# Side-chain swaps in a minibinder against a Bacillus sigma-70 region 4 protein

The target, from a Bacillus RNA polymerase sigma-70 region 4 domain-containing protein: MQVSFMQDLEQEIEMLKIQIQDLEIEHKFLIKNMNMTAPKFNGVVNYEKERVLGGKVPLGLDEILIRNNKIADKMHVLTELVKEKQTVMDQGRLVMEKMTDLEKRIMYYRDVKGMNLKQIAELLNYSYDHIRRVSSNMKRWDDQALSMTHK

The starting minibinder, 68 residues long: SNMTKEERLLLELEQKLAKGKKDSQEALDKYYEYSAEGDERAEDAHELFREVFEQFFKDILDYLKSLQ

This is the structural model for those sequences.
């Protein structure tokens, strides 16, 4: 498991949530437009939509319905993506909880600071062979995290 | 086959969204029908249409909260 992967995944989830917020804003705009398009109790204007309004013309109810259905479809897709990515994120957190403090430190300097194992060994005051053995053993955590993901 | 709790919740969301699309279309159709006839029920159909709009966002946001 790489810390940079977890950070990238968290950032992707946040960006998806922002897209969901943008759709909420668009939905609120459609609600506001619907309120400006008051109901009418005559048969004259349904196919002409708001022709009696001067100046700015609000969206017709059929256009509002079309846009709302598109918003719902986008929300559904984004919700599925958030769920899938959060599942992978949760599995990665479970793997990290099982890691020793040394393994976490190696992962941090490797993935966040971009250091090689020799630099990490010098920084942490361990032999290169020790850090290499620990790093090699850490591959089991990467494999376990990948096997837990849904495909 | 067997579904997890999370898979059931996602399916329930999909069903609610499909129902919301159907209900909003039906409310709009009734609005046009009642409006053409001068029927006062057009205002009720318009209100139902708005209520369906508002509910689908609540359903999606509730689902997202349930994942956390």
């Amino acid at each position: 498991m790489q810390v940079s992967f977890m950070q990238d995944l968290e950032q992707e989830i946040e960006m998806l949530k922002i897209q969901i917020q943008d759709l909420e804003i668009e939905h609120k705009f459609l609600i506001k437009n619907m309120n400006m398009t008051a109901p009418k109790f005559n048969g004259v204007v349904n196919y002409e939509k708001e022709r009696v309004l001067g100046g700015k013309v609000p969206l017709g109810l059929d256009e509002i319905l079309i846009r709302n259905n598109k918003i719902a479809d986008k929300m559904h897709v984004l919700t599925e993506l958030v769920k899938e990515k959060q599942t992978v994120m949760d599995q990665g957190r479970l793997v990290m909880e099982k890691m020793t403090d040394l393994e976490k430190r190696i992962m941090y300097y490797r993935d966040v600071k971009g250091m090689n194992l020799k630099q990490i060994a010098e920084l942490l005051n361990y032999s290169y062979d020790h850090i290499r053995r620990v790093s090699s053993n850490m591959k089991r955590w990467d494999d376990q995290a990948l096997s837990m993901t849904h495909k | 086959s067997n579904m997890t709790k999370e898979e059931r919740l996602l399916l329930e969301l999909e069903q609610k969204l499909a129902k919301g699309k159907k209900d909003s279309q039906e409310a709009l159709d009734k609005y046009y029908e009642y409006s053409a006839e001068g029927d006062e029920r057009a205002e009720d159909a318009h209100e139902l249409f708005r209520e369906v709009f508002e509910q689908f966002f609540k359903d999606i946001l509730d689902y997202l909260k349930s994942l956390q």

The site lay along the target's helices, where hydrophobic residues such as I31, M34, L61, L65 and M75 sat among polar and charged ones. The starting binder laid helix 1 along the target from L61 to K83, while helix 2 bridged that stretch and the one from I20 to M34.

All changes in binding were estimated from computed structures, and none was tested experimentally. Each trial made one swap in the baseline, the best design up to that point.

## Trial 1: F56Y

F56Y, in helix 2, left computed binding about the same and was not kept. Phenylalanine had rested against target N68 and A72. Tyrosine retained A72 and hydrogen-bonded to N68 and N69, while binder R50 gained a hydrogen bond to target N35. The new bonds may only have repaid the cost of removing water from these polar groups.

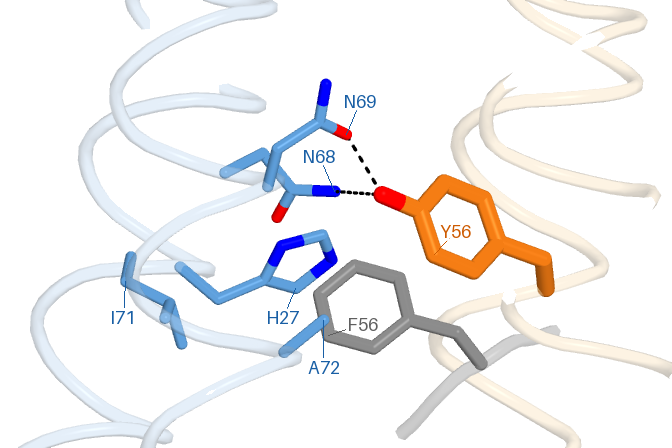
F56Y with target H27, N68, N69, I71 and A72, showing the old side chain in gray, the new one in orange and target residues in blue. In every panel, a dashed line is a polar contact in that particular model; a bond that most other predictions lack is treated as absent in the text.

## Trial 2: Q25N

Q25N was predicted to weaken binding greatly and was dropped. This helix 1 glutamine had lain against target L65, and with asparagine, one methylene shorter, the binder could not be placed reliably. Reach may matter here, although that contact alone hardly explains so large an effect.

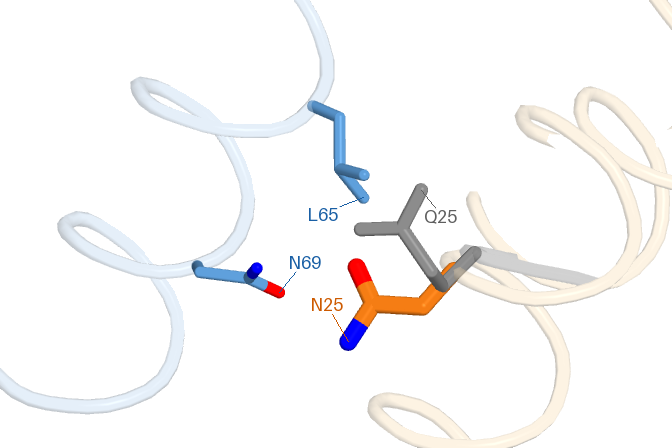
Q25N beside target L65 and N69.

## Trial 3: A36S

A36S scored level with the baseline, so alanine stayed. Neither side chain at this helix 1 position engaged the target consistently, which would leave the added hydroxyl little to contribute. Elsewhere, binder F53 lost contact with target L30 at no apparent cost.

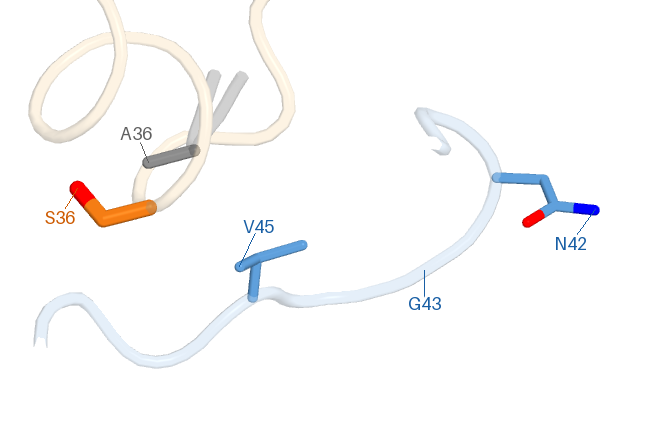
A36S with target N42, G43 and V45.

## Trial 4: F53L

F53L was predicted to strengthen binding and became the baseline. From the middle of helix 2, the ring had touched target H27, L30, I31, M34, I64 and N68. Leucine kept only I31, M34 and N68, and binder E14 lost its hydrogen bond to target H76. These losses do not explain the gain; perhaps the smaller side chain sat more comfortably between the target's helices.

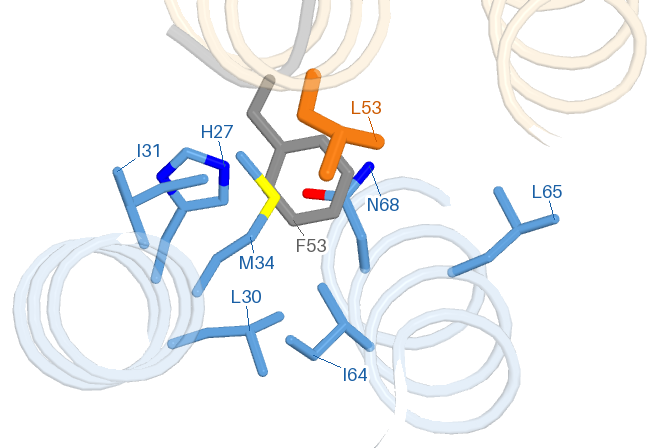
F53L among target H27, L30, I31, M34, I64, L65 and N68.

## Trial 5: R50D

Computed binding went down with R50D, and the swap was rejected. In the baseline, this helix 2 arginine leaned on target M34 and hydrogen-bonded to N35. Aspartate kept only the M34 contact, probably because it was too short to reach N35.

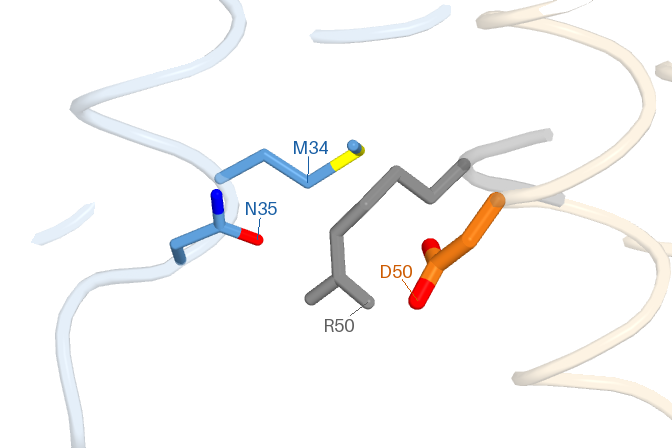
R50D next to target M34 and N35.

## Trial 6: F49W

F49W scored far below the baseline and was discarded. The helix 2 phenylalanine had occupied a hydrophobic patch formed by target M34, L61 and L65. Tryptophan gave no dependable model of the complex, so crowding by the larger indole was a plausible but unconfirmed cause.

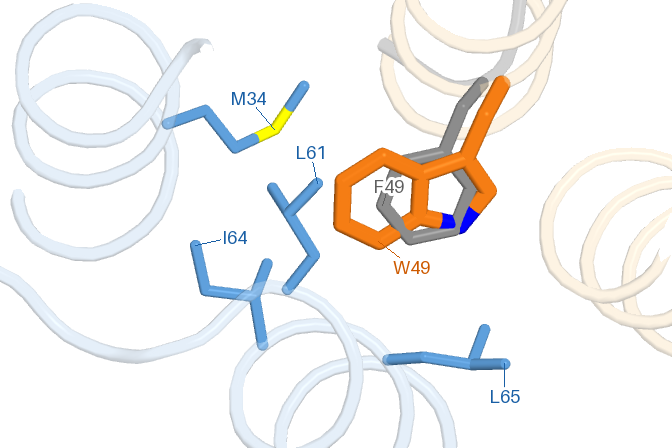
F49W with target M34, L61, I64 and L65.

## Trial 7: F49L

F49L was predicted to be harmless, but offered no advantage and was not adopted. Leucine held target M34 while giving up L61 and L65. Binder Q25 also lost target L65, and binder F57 lost target I71. A new hydrogen bond from binder H46 to the backbone of target M34 may have partly compensated.

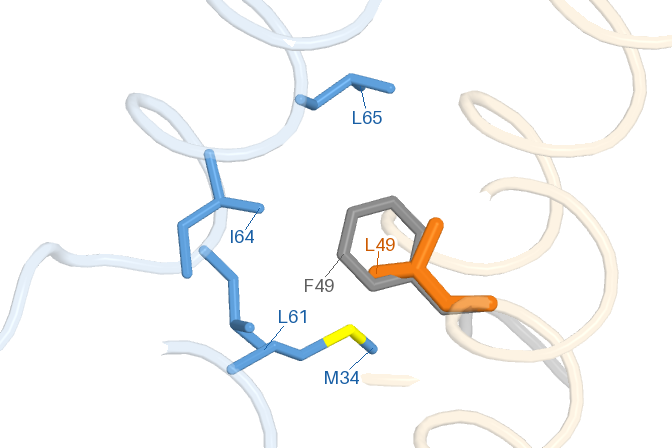
F49L beside target M34, L61, I64 and L65.

## Trial 8: R50H

R50H was predicted to be harmful, so arginine remained. Like aspartate, histidine touched target M34 but made no hydrogen bond to N35, and a new contact between binder F56 and target N68 did not make up the difference. Two chemically different replacements thus pointed to arginine's reach, or possibly its positive charge.

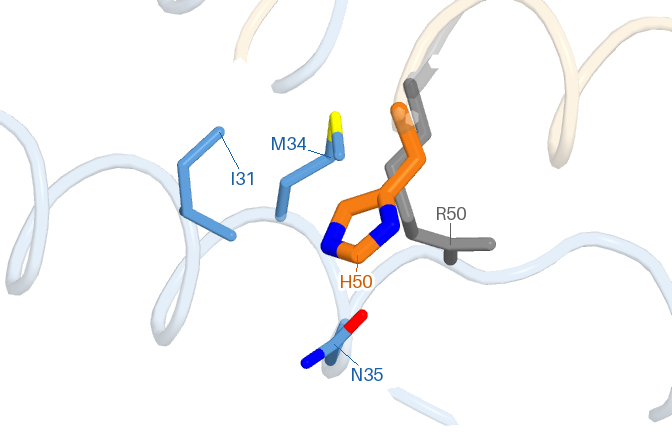
R50H with target I31, M34 and N35.

## Trial 9: F49E

F49E lowered computed binding and was set aside. Glutamate kept only target M34, and binder H46 bonded to that residue's backbone, both as seen with leucine. Since leucine had been tolerated, the likelier cause was the cost of bringing a carboxylate against a hydrophobic patch.

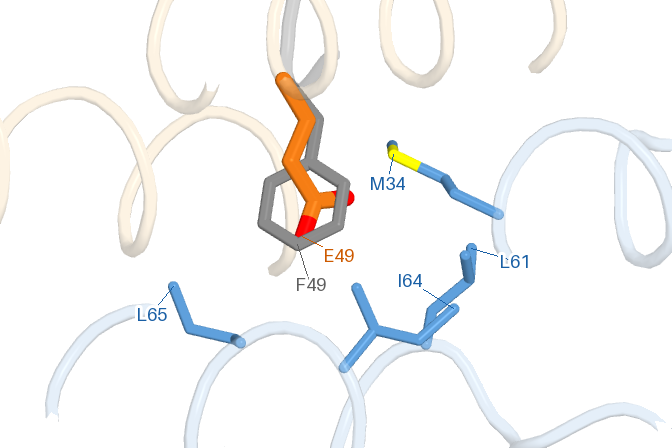
F49E near target M34, L61, I64 and L65.

## Trial 10: E43H

E43H made little difference to predicted binding, and the baseline stood. Early in helix 2, glutamate had lain against target F41, whereas histidine only grazed P39. Binder F57 also lost target I71. The F41 contact therefore seemed to contribute little.

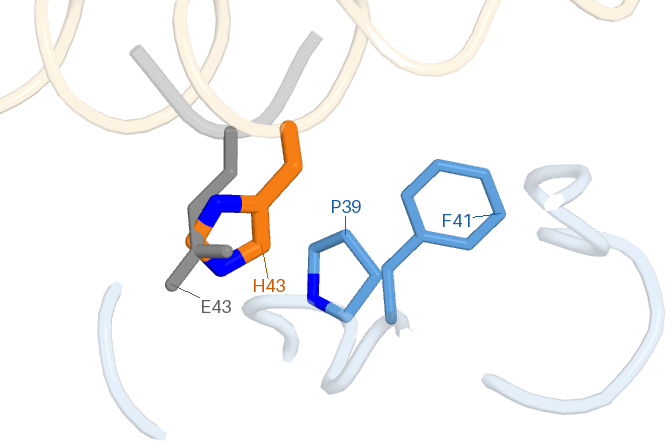
E43H with target P39 and F41.

## Trial 11: F56M

Computed binding went up with F56M, which joined F53L in the baseline. By this stage the phenylalanine only brushed target N68 and N69, and methionine made similarly light contact with those residues and A72. So small a difference does not account for the gain, though a flexible chain may have fitted more easily than the ring of either phenylalanine or tyrosine.

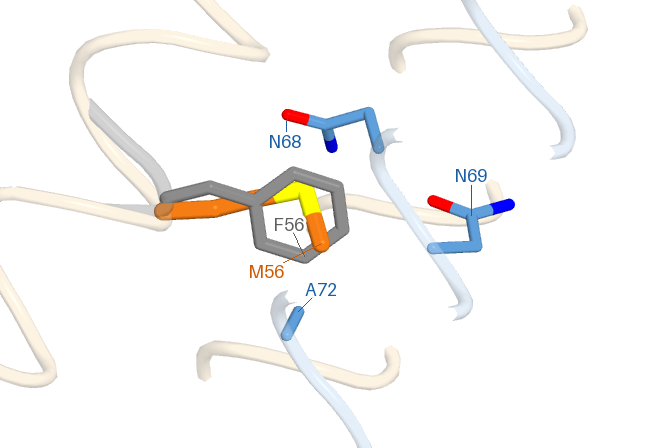
F56M beside target N68, N69 and A72.

## Trial 12: G38N

G38N scored about the same as the baseline and was not carried forward. Neither glycine nor asparagine made lasting contact with the target from this loop position. Binder H46 picked up target P39, without evident benefit.

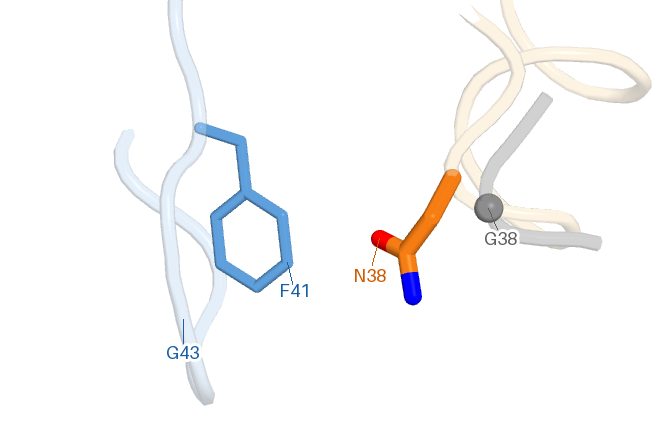
G38N with target F41 and G43.

## Trial 13: A42V

A42V was predicted to be neutral, and alanine was retained. This helix 2 position had touched target F41 in the starting design but had no consistent partner in the current baseline. Valine found none either, so its extra hydrophobic surface presumably went unused.

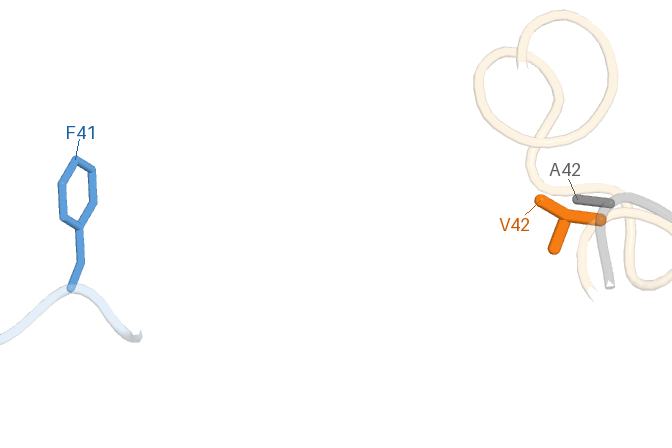
A42V with target F41.

## Trial 14: F57I

F57I was predicted to be helpful and was carried forward alongside F53L and F56M. The helix 2 phenylalanine had met target E24, H27 and M75; isoleucine kept H27 and M75 and traded E24 for the nonpolar A72. Farther along, binder L61 gained target M75, and binder L64 gained target V82. Removing the ring may have let the end of the helix settle against this hydrophobic surface.

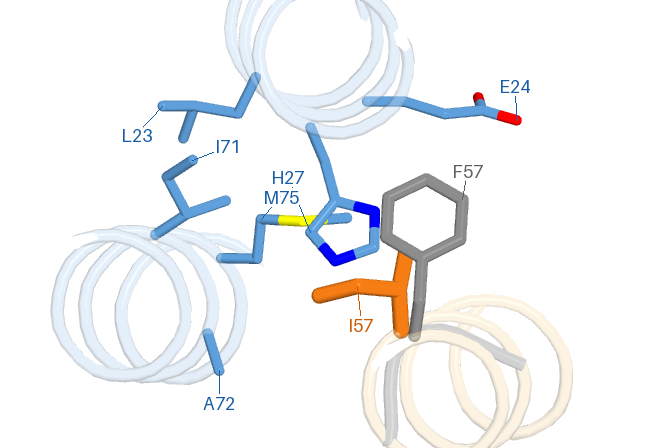
F57I among target L23, E24, H27, I71, A72 and M75.

## Trial 15: L10R

With L10R, computed binding was essentially unchanged, so leucine stayed in helix 1. Both residues lay against target E80, but arginine brought a positive charge near target K83. Meanwhile, binder E14 no longer sat close to the like-charged target E80, binder Y63 hydrogen-bonded to E80, and binder A42 and E43 touched target F41. The gains and the new repulsion may have cancelled.

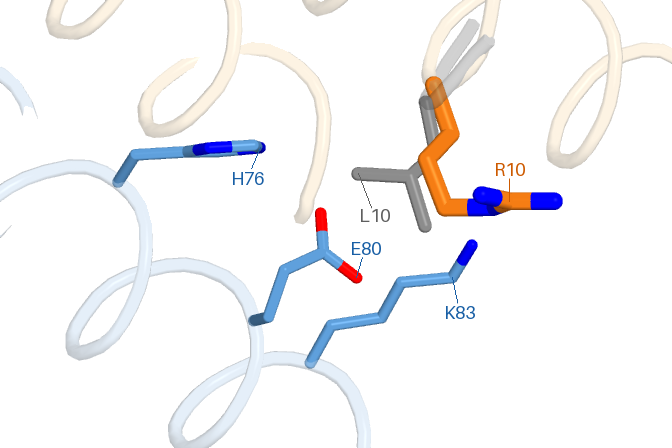
L10R with target H76, E80 and K83.

## Trial 16: L67S

L67S scored on a par with the baseline and was not kept. Near the binder's C terminus, serine replaced leucine's packing against target K83 with a hydrogen bond. Binder E6 also formed a salt bridge with K83, binder H46 touched target P39, and binder R50 bonded to target N35. Again, extra polar contacts brought no predicted advantage.

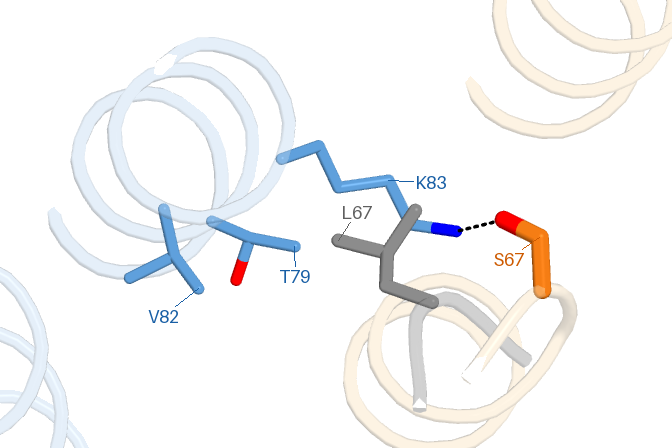
L67S beside target T79, V82 and K83.

## The best design and what the target favored

The best design combined F53L, F56M and F57I, scored far above the start and had a confidently predicted interface.

Its sequence: SNMTKEERLLLELEQKLAKGKKDSQEALDKYYEYSAEGDERAEDAHELFREVLEQMIKDILDYLKSLQ

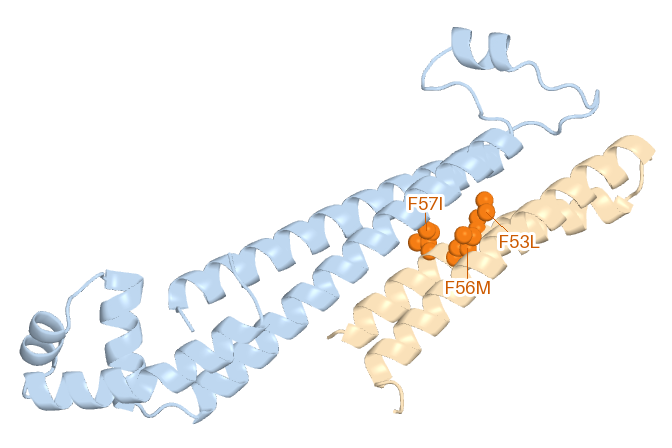
The final complex, with the target in pale blue, the binder in pale orange and the side chains from F53L, F56M and F57I as orange spheres.

The predictions favored aliphatic or flexible hydrophobic side chains over aromatic rings in the middle of helix 2. Binder L53 sat against target I31 and N68, M56 lay lightly by target N68, N69 and A72, and I57 met target H27, A72 and M75. Binder I60, L61 and L64 continued this surface toward target V82. On helix 1, K21 formed a salt bridge with target D73 and Y32 hydrogen-bonded to target D62, though none of these supporting positions was varied.

At binder position 49, facing target M34, L61 and L65, the predictions accepted phenylalanine or leucine and disfavored bulky tryptophan and charged glutamate. They preferred glutamine to the shorter asparagine at 25, and arginine to aspartate or histidine at 50, although arginine's bond to target N35 was absent from the final model. Swaps at peripheral binder positions 10, 36, 38, 42, 43 and 67 changed little. Overall, predicted binding seemed to depend more on well-sized hydrophobic side chains than on added hydrogen bonds.